Editing an antibody Fv against a PPM-type phosphatase domain

The target was a PPM-type phosphatase domain-containing protein from the FCB group.

Target sequence: MLSEKDLGCIRLRIHGGDYLVLYSNGIPEAINPSDELFGYERTTETVREACVEGISAEDLVERLMSKAREFAGEEPQADDMTCVVVKIEA

Starting Fv, numbered sequentially along each chain: VH: QVQLVQSGAEVKKPGASVKVSCKASGYDFTLFLIHWVRQAPGQGLEWMGTIVPYNGETNYAQKFQGRVSMTRDTSTSTVYMELSSLRYEDTAVYYCARTPPPIPSGSSSTYPSGFGYWGQGTLVTVSS VL: QSVLTQPASVSGSPGQSITISCTGTSSDVRSSKYLSWYQQHPGKAPKLMIYEVKKRSSGVSSRFSGSKSGNTASLTISGLQAEDEADYYCFSRASSRVRVFGGGTKLTVL

Co-folded model of the target and the binder:
């Protein structure tokens, strides 16, 4: 056992429903060709914007993964990028 | 402006350790990796490794595994490179380096690669 | 055993064009997008000239251009000037965790 991956968790209440977003460190730690990290601020803002739009859990996963991939460009991924979204509707 | 300012020259005996510092300013220290590159007198450049300042994770060139340790102090925006079990061939100038900033391009950015910002270099001399 | 091989030295006269080669493996050169070139004058830190094979760093003269063909990357300096006399290094960020400098080329302007 090398190490336990930290999971980030974001819970937001938007439009009368809740989003629970779990993501691996690979998302905020995604690195672009300039060796710049995507960062937790971009991760949080991406999730918040998507939740305000009211998109599905599947679309939120794709949105966050797409933002991180776009930021990374053609960089080989050093760590896994994993995201699970649960949308709880009222 | 981005600056990387390194600690002063050091003279060490074989078998000792040396710890070189690199203080960063002019940007968000936690968001960019810092690399270490050395150059022996009259020789070429050699990549030693890198550190992620946000979380302290490191990646070392295989040649230095077991002898190099890179750390950082986010409160002072400083990275450190420590090389242990020094040998005569470790005599070199040690540089810290960072990539250039992203270049805006409409709604997306171009992300230059390579080492655009360098510290001034720290001479480490290993002699008896 | 990845290495980037450069000629030890090259020379040219003012106004001429010269090319410095950087040869490596397929993974280090042919397949790598992240190949860069550095200029280093005596006693100074290296300066990034070219990144991503052919893109000029900010403030670098259009006299400097980069290219690659197969397993060889090239730095071409046109309109050679006295201040171009320096050491030149290629660098590749090829596969995961692999980063390597070429051995360096001394450019002499005669």
């Amino acid at each position: 056992m090398l190490s336990e991956k930290d999971l980030g968790c974001i819970r937001l209440r938007i439009h009368g429903g809740d989003y629970l977003v779990l993501y691996s460190n690979g998302i905020p730690e995604a690195i672009n060709p300039s060796d710049e990290l995507f960062g937790y601020e971009r991760t949080t803002e991406t999730v918040r914007e998507a939740c305000v739009e009211g998109i599905s859990a599947e679309d939120l996963v794709e949105r966050l993964m797409s933002k991180a991939r776009e930021f990374a460009g053609e960089e080989p991924q050093a760590d896994d990028m994993t995201c699970v979204v649960v949308k709880i509707e009222a | 402006q981005v600056q990387l300012v390194q600690s002063g020259a050091e003279v060490k005996k074989p078998g000792a350790s040396v710890k070189v510092s690199c203080k960063a300013s002019g940007y968000d220290f936690t968001l960019f990796l810092i690399h270490w590159v050395r150059q022996a007198p009259g020789q070429g450049l050699e990549w030693m490794g890198t550190i992620v300042p946000y979380n302290g994770e490191t990646n070392y060139a295989q040649k230095f595994q077991g002898r190099v340790s890179m750390t950082r102090d986010t409160s002072t925006s400083t990275v450190y490179m420590e090389l242990s079990s020094l040998r005569y061939e470790d005599t070199a100038v040690y540089y810290c380096a960072r990539t250039p900033p992203p270049i805006p391009s409409g709604s997306s950015s171009t992300y230059p690669s390579g080492f655009g910002y360098w510290g001034q270099g720290t001479l480490v001399t290993v002699s008896s | 055993q990845s290495v980037l091989t450069q000629p030890a030295s090259v020379s040219g006269s003012p106004g001429q064009s010269i090319t410095i080669s950087c040869t490596g493996t397929s993974s280090d050169v042919r397949s790598s997008k992240y190949l860069s070139w550095y200029q280093q004058h005596p006693g100074k830190a290296p300066k990034l000239m070219i990144y991503e094979v052919k893109k000029r760093s900010s403030g670098v003269s259009s006299r400097f251009s980069g290219s690659k063909s197969g397993n060889t990357a090239s730095l071409t300096i046109s309109g050679l000037q006295a201040e171009d006399e320096a050491d030149y290094y290629c660098f590749s960020r090829a596969s995961s965790r692999v980063r390597v400098f070429g051995g360096g080329t001394k450019l002499t302007v005669l």

All structures and binding effects here were computed, and none was checked by experiment.

The first trial was light-chain Y34N, at a tyrosine that rested against target P33. Predicted binding was reduced, so the starting design remained the template. The variant could not be placed reliably, but asparagine may have been a poor substitute for a ring against proline.

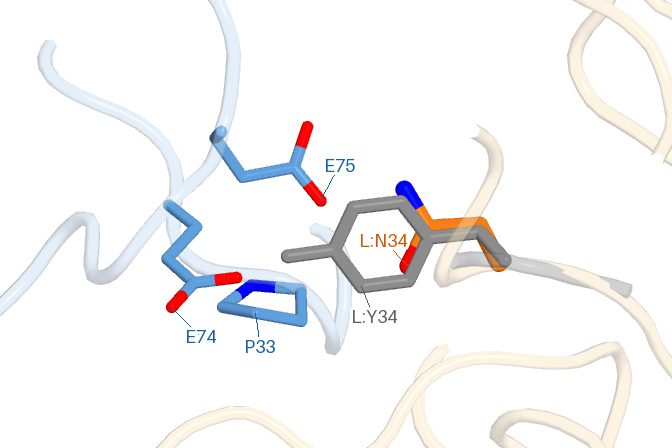
Light-chain Y34N overlaid on the earlier pose, with the old side chain gray, the new one orange, and target P33, E74 and E75 blue. Throughout, dashed lines are the polar contacts of just the one model drawn; some don't hold up in repeat predictions, and the text doesn't count them.

Heavy-chain Y54L replaced a ring lying against target Y40. It scored above the starting design and became the template. Leucine touched both target L37 and Y40, suggesting that a branched aliphatic side chain fitted this hydrophobic patch better.

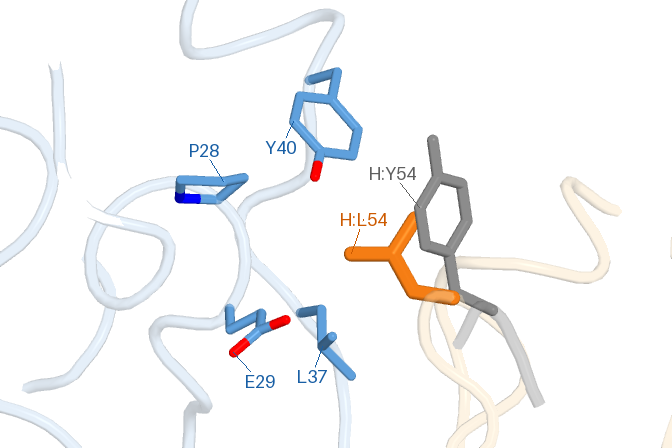
Heavy-chain Y54L with target P28, E29, L37 and Y40.

Heavy-chain L31G + L54Y changed two leucines touching target L37; the first also made a backbone hydrogen bond to it, and the second reached target Y40. The result was a large predicted loss, with no dependable pose. Reversing the previous gain probably contributed, and glycine may have loosened the hydrogen-bonded backbone.

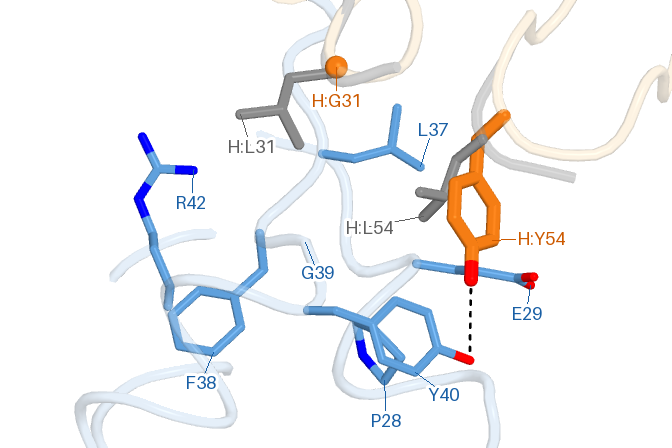
Heavy-chain L31G + L54Y with target E29, L37, G39 and Y40.

Heavy-chain Y111G + light-chain Y34K removed two tyrosines around target P33, the heavy-chain one also covering target N32 and S34. The pair scored below the template. Both replacements only grazed the loop, so lost packing was the likely cost, though neither edit was isolated.

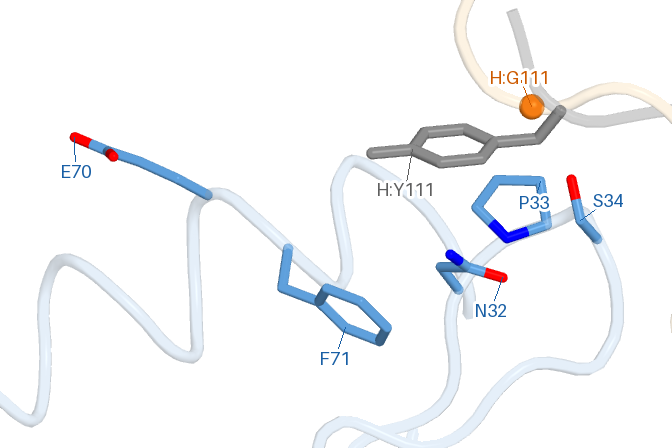
Heavy-chain Y111G with target N32, P33, S34 and F71.

Next came heavy-chain L31V + S113D, where the leucine held target L37 and the serine just brushed target P33. Predicted binding was essentially unchanged, and the template was kept. Valine preserved the packing and backbone hydrogen bond while aspartate stayed peripheral, which may explain the tolerance.

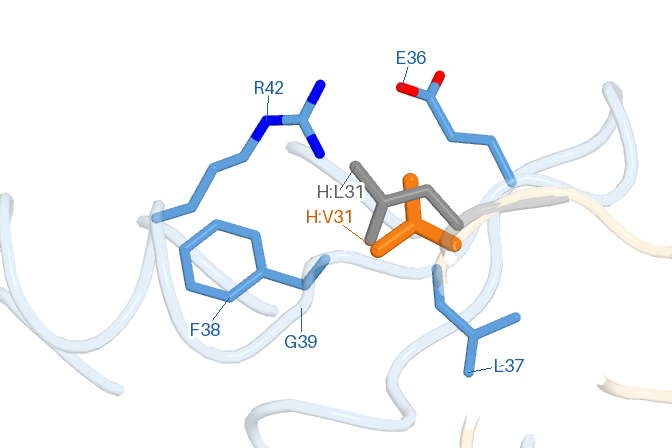
Heavy-chain L31V with target E36, L37 and F38.

Heavy-chain P102M + light-chain R99T altered a proline that skimmed target E36 and an arginine salt-bridged to target D35. This was computed to be strongly unfavorable. No reliable pose emerged; losing the charge pair or the proline's loop stiffening could each have been responsible.

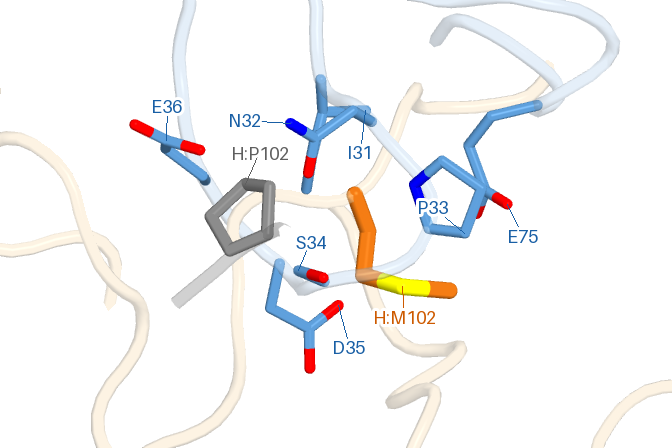
Heavy-chain P102M overlaid on the earlier pose, with target S34, D35 and E36.

In heavy-chain S113G + light-chain R93Q, the serine had little contact with target P33, whereas the arginine formed salt bridges with target D35 and E75. Predicted binding was greatly reduced, and the pose was uncertain. Since heavy-chain position 113 had accepted aspartate, the missing positive charge was the likelier cause, although glycine's flexibility could have contributed.

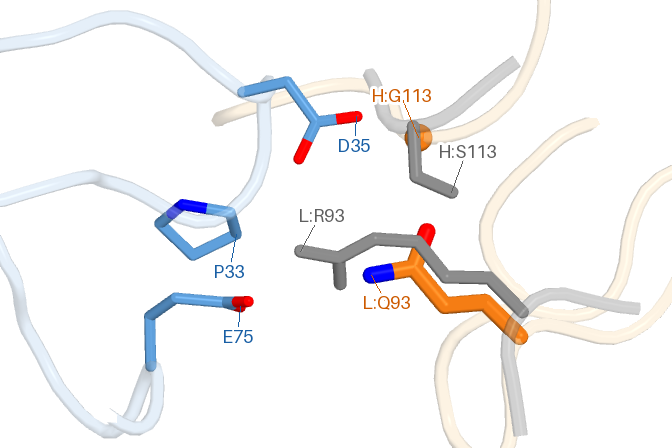
Heavy-chain S113G + light-chain R93Q with target P33, D35 and E75.

Heavy-chain L33V + Y111S shortened a leucine against target I31 and D35 and a tyrosine spanning target N32 to S34. The variant scored about level with the template and was not adopted. Valine retained the backbone hydrogen bond to target D35, but serine hardly reached the loop, and light-chain R93 lost its bridge to target D35. The contacts did not explain why these losses were tolerated.

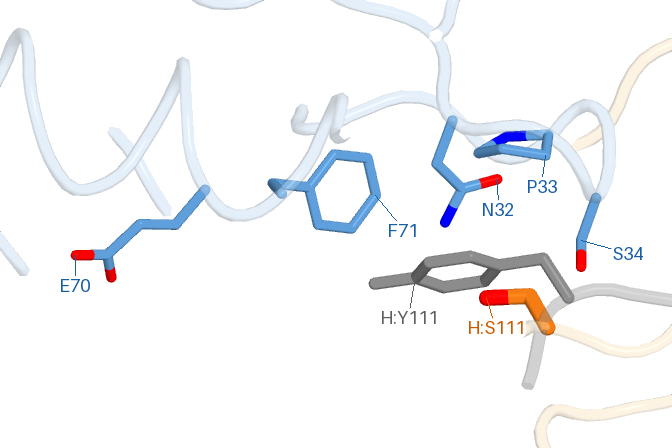
Heavy-chain Y111S with target N32, P33, S34 and F71.

Heavy-chain P112T + S113A changed a proline whose backbone hydrogen-bonded to target S34 and the serine near target P33. The pair gave a predicted gain and entered the template. Threonine kept the bond, alanine made only glancing contacts, and heavy-chain L54 now reached target E29. A subtle adjustment of the loop was a plausible explanation.

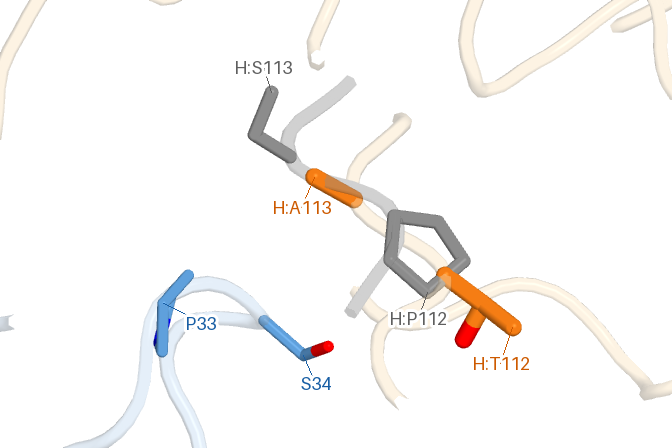
Heavy-chain P112T + S113A with target P33 and S34.

Heavy-chain N55K replaced an asparagine that touched and hydrogen-bonded to target E29. It was computed to be unfavorable, even though lysine formed a salt bridge with that glutamate. The bridge may not have repaid the cost of desolvating and ordering a long, charged side chain.

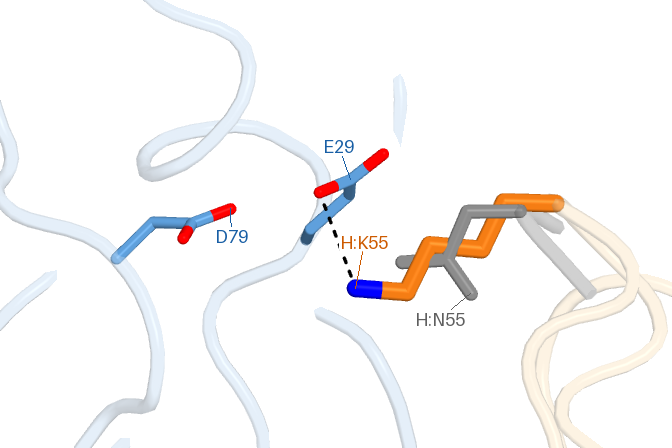
Heavy-chain N55K with target E29 and D79.

Heavy-chain L31V + Y111V revisited the leucine on target L37 and the tyrosine on target N32 and P33, which in this template also hydrogen-bonded to the target F71 backbone. The variant scored far below the template. Heavy-chain V31 kept its contacts, while V111 touched target P33 and S34 but lost N32 and F71. That pointed toward the tyrosine edit, although the earlier tolerance of serine implied that context mattered.

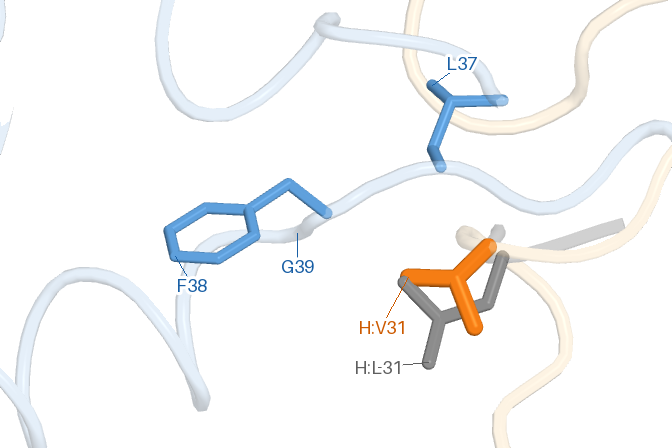
Heavy-chain L31V with target L37, F38 and G39.

Heavy-chain T112S + light-chain S96R changed the threonine bonded through its backbone to target S34 and a serine at the fringe of target E75. Predicted binding improved, and both edits were carried forward. Heavy-chain S112 kept the backbone bond. The arginine lay against target I31, salt-bridged to E75 and hydrogen-bonded to the P76 backbone, so its reach and charge probably helped, though it was never tried alone.

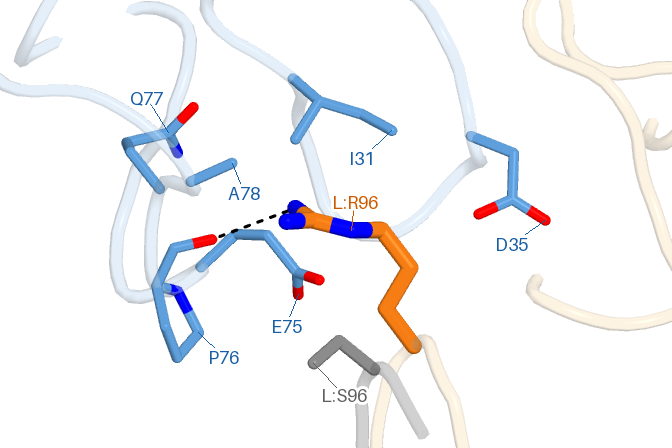
Light-chain S96R with target I31, E75 and P76.

Heavy-chain L31Y + L54F put rings in place of the two leucines on target L37, the second of which also touched target E29 and Y40. A large predicted loss followed. Tyrosine added contacts with target G39 and E41, and phenylalanine with target P28, while heavy-chain L33 lost target I31. The added contacts did not explain the loss; bulkier residues may have disturbed the overall fit.

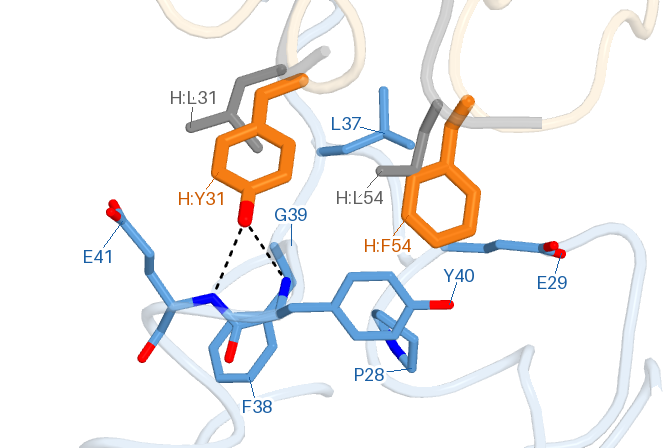
Heavy-chain L31Y + L54F with target P28, L37, G39, Y40 and E41.

Heavy-chain P102I + Y111D replaced a proline now resting on target S34 and the tyrosine across target N32 to S34. Predicted binding was sharply reduced. Isoleucine found no stable contact, aspartate scarcely met target S34, and heavy-chain T99 lost its packing there. Uncovering the loop and adding negative charge near an acidic surface could both have hurt.

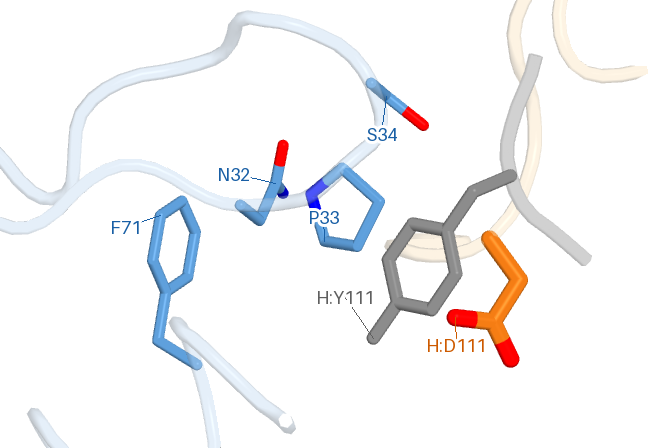
Heavy-chain Y111D with target N32, P33, S34 and F71.

Heavy-chain L31I + light-chain R93T changed the leucine on target L37 and the arginine paired with target E75. The combination scored far below the template. Isoleucine preserved the leucine's contacts, whereas threonine made no lasting ones, again suggesting that the arginine mattered.

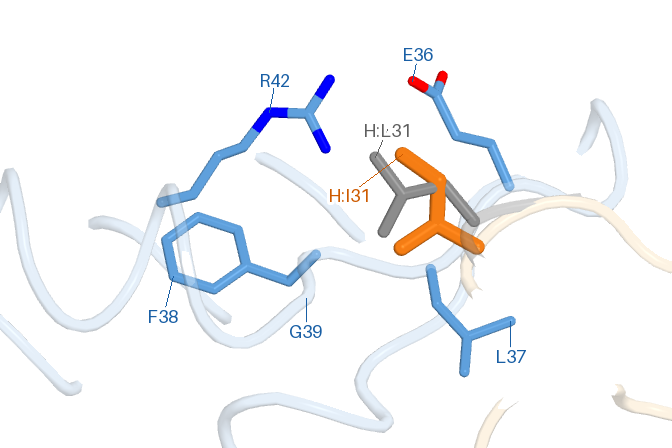
Heavy-chain L31I with target E36, L37 and F38.

Heavy-chain L54V + P102I altered the leucine touching target E29, L37 and Y40 and the proline on target S34. The outcome was a predicted loss. Isoleucine gained contacts with target E36 and F71, but valine no longer reached Y40. The shorter side chain or a change in loop shape may have outweighed those additions.

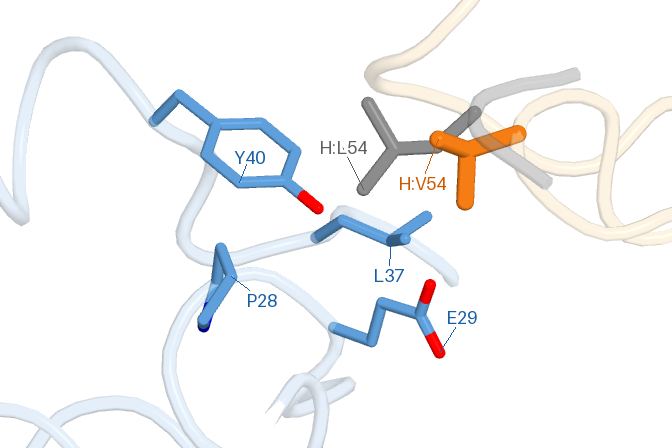
Heavy-chain L54V with target P28, E29, L37 and Y40.

The best design carried heavy-chain Y54L + P112S + S113A and light-chain S96R. Its predicted binding was greatly improved over the start, with moderate confidence in the modeled interface.

Final Fv: VH: QVQLVQSGAEVKKPGASVKVSCKASGYDFTLFLIHWVRQAPGQGLEWMGTIVPLNGETNYAQKFQGRVSMTRDTSTSTVYMELSSLRYEDTAVYYCARTPPPIPSGSSSTYSAGFGYWGQGTLVTVSS VL: QSVLTQPASVSGSPGQSITISCTGTSSDVRSSKYLSWYQQHPGKAPKLMIYEVKKRSSGVSSRFSGSKSGNTASLTISGLQAEDEADYYCFSRASRRVRVFGGGTKLTVL

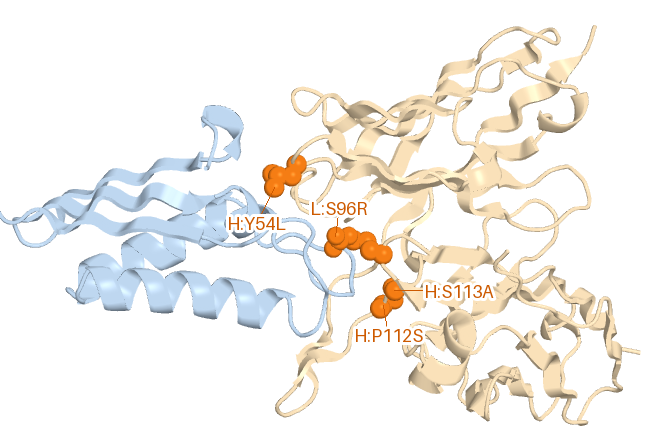
The final complex, with the target pale blue, the binder pale orange and side chains that differ from the start as orange spheres.

Overall, the predictions favored a binder that held the target's N32 to L37 loop through backbone hydrogen bonds from heavy-chain positions 31, 33 and 112. Medium-sized aliphatic side chains suited the first two, and serine at 112 beside alanine at 113 appeared in the best combination. Leucine was preferred at heavy-chain 54, spanning target L37 and Y40, and asparagine beat lysine at heavy-chain 55, opposite target E29. The predictions also favored keeping heavy-chain P102 and the tyrosines at light-chain 34 and heavy-chain 111, although the latter was dispensable in one pairing. Arginines at light-chain 93, 96 and 99 complemented target D35 and E75.

The changes to avoid, judged mostly from paired edits, were removing those arginines, stripping the packing around target P33, placing glycine at heavy-chain 31, and putting aromatic rings at heavy-chain 31 and 54. An extra contact or salt bridge did not by itself ensure a predicted gain.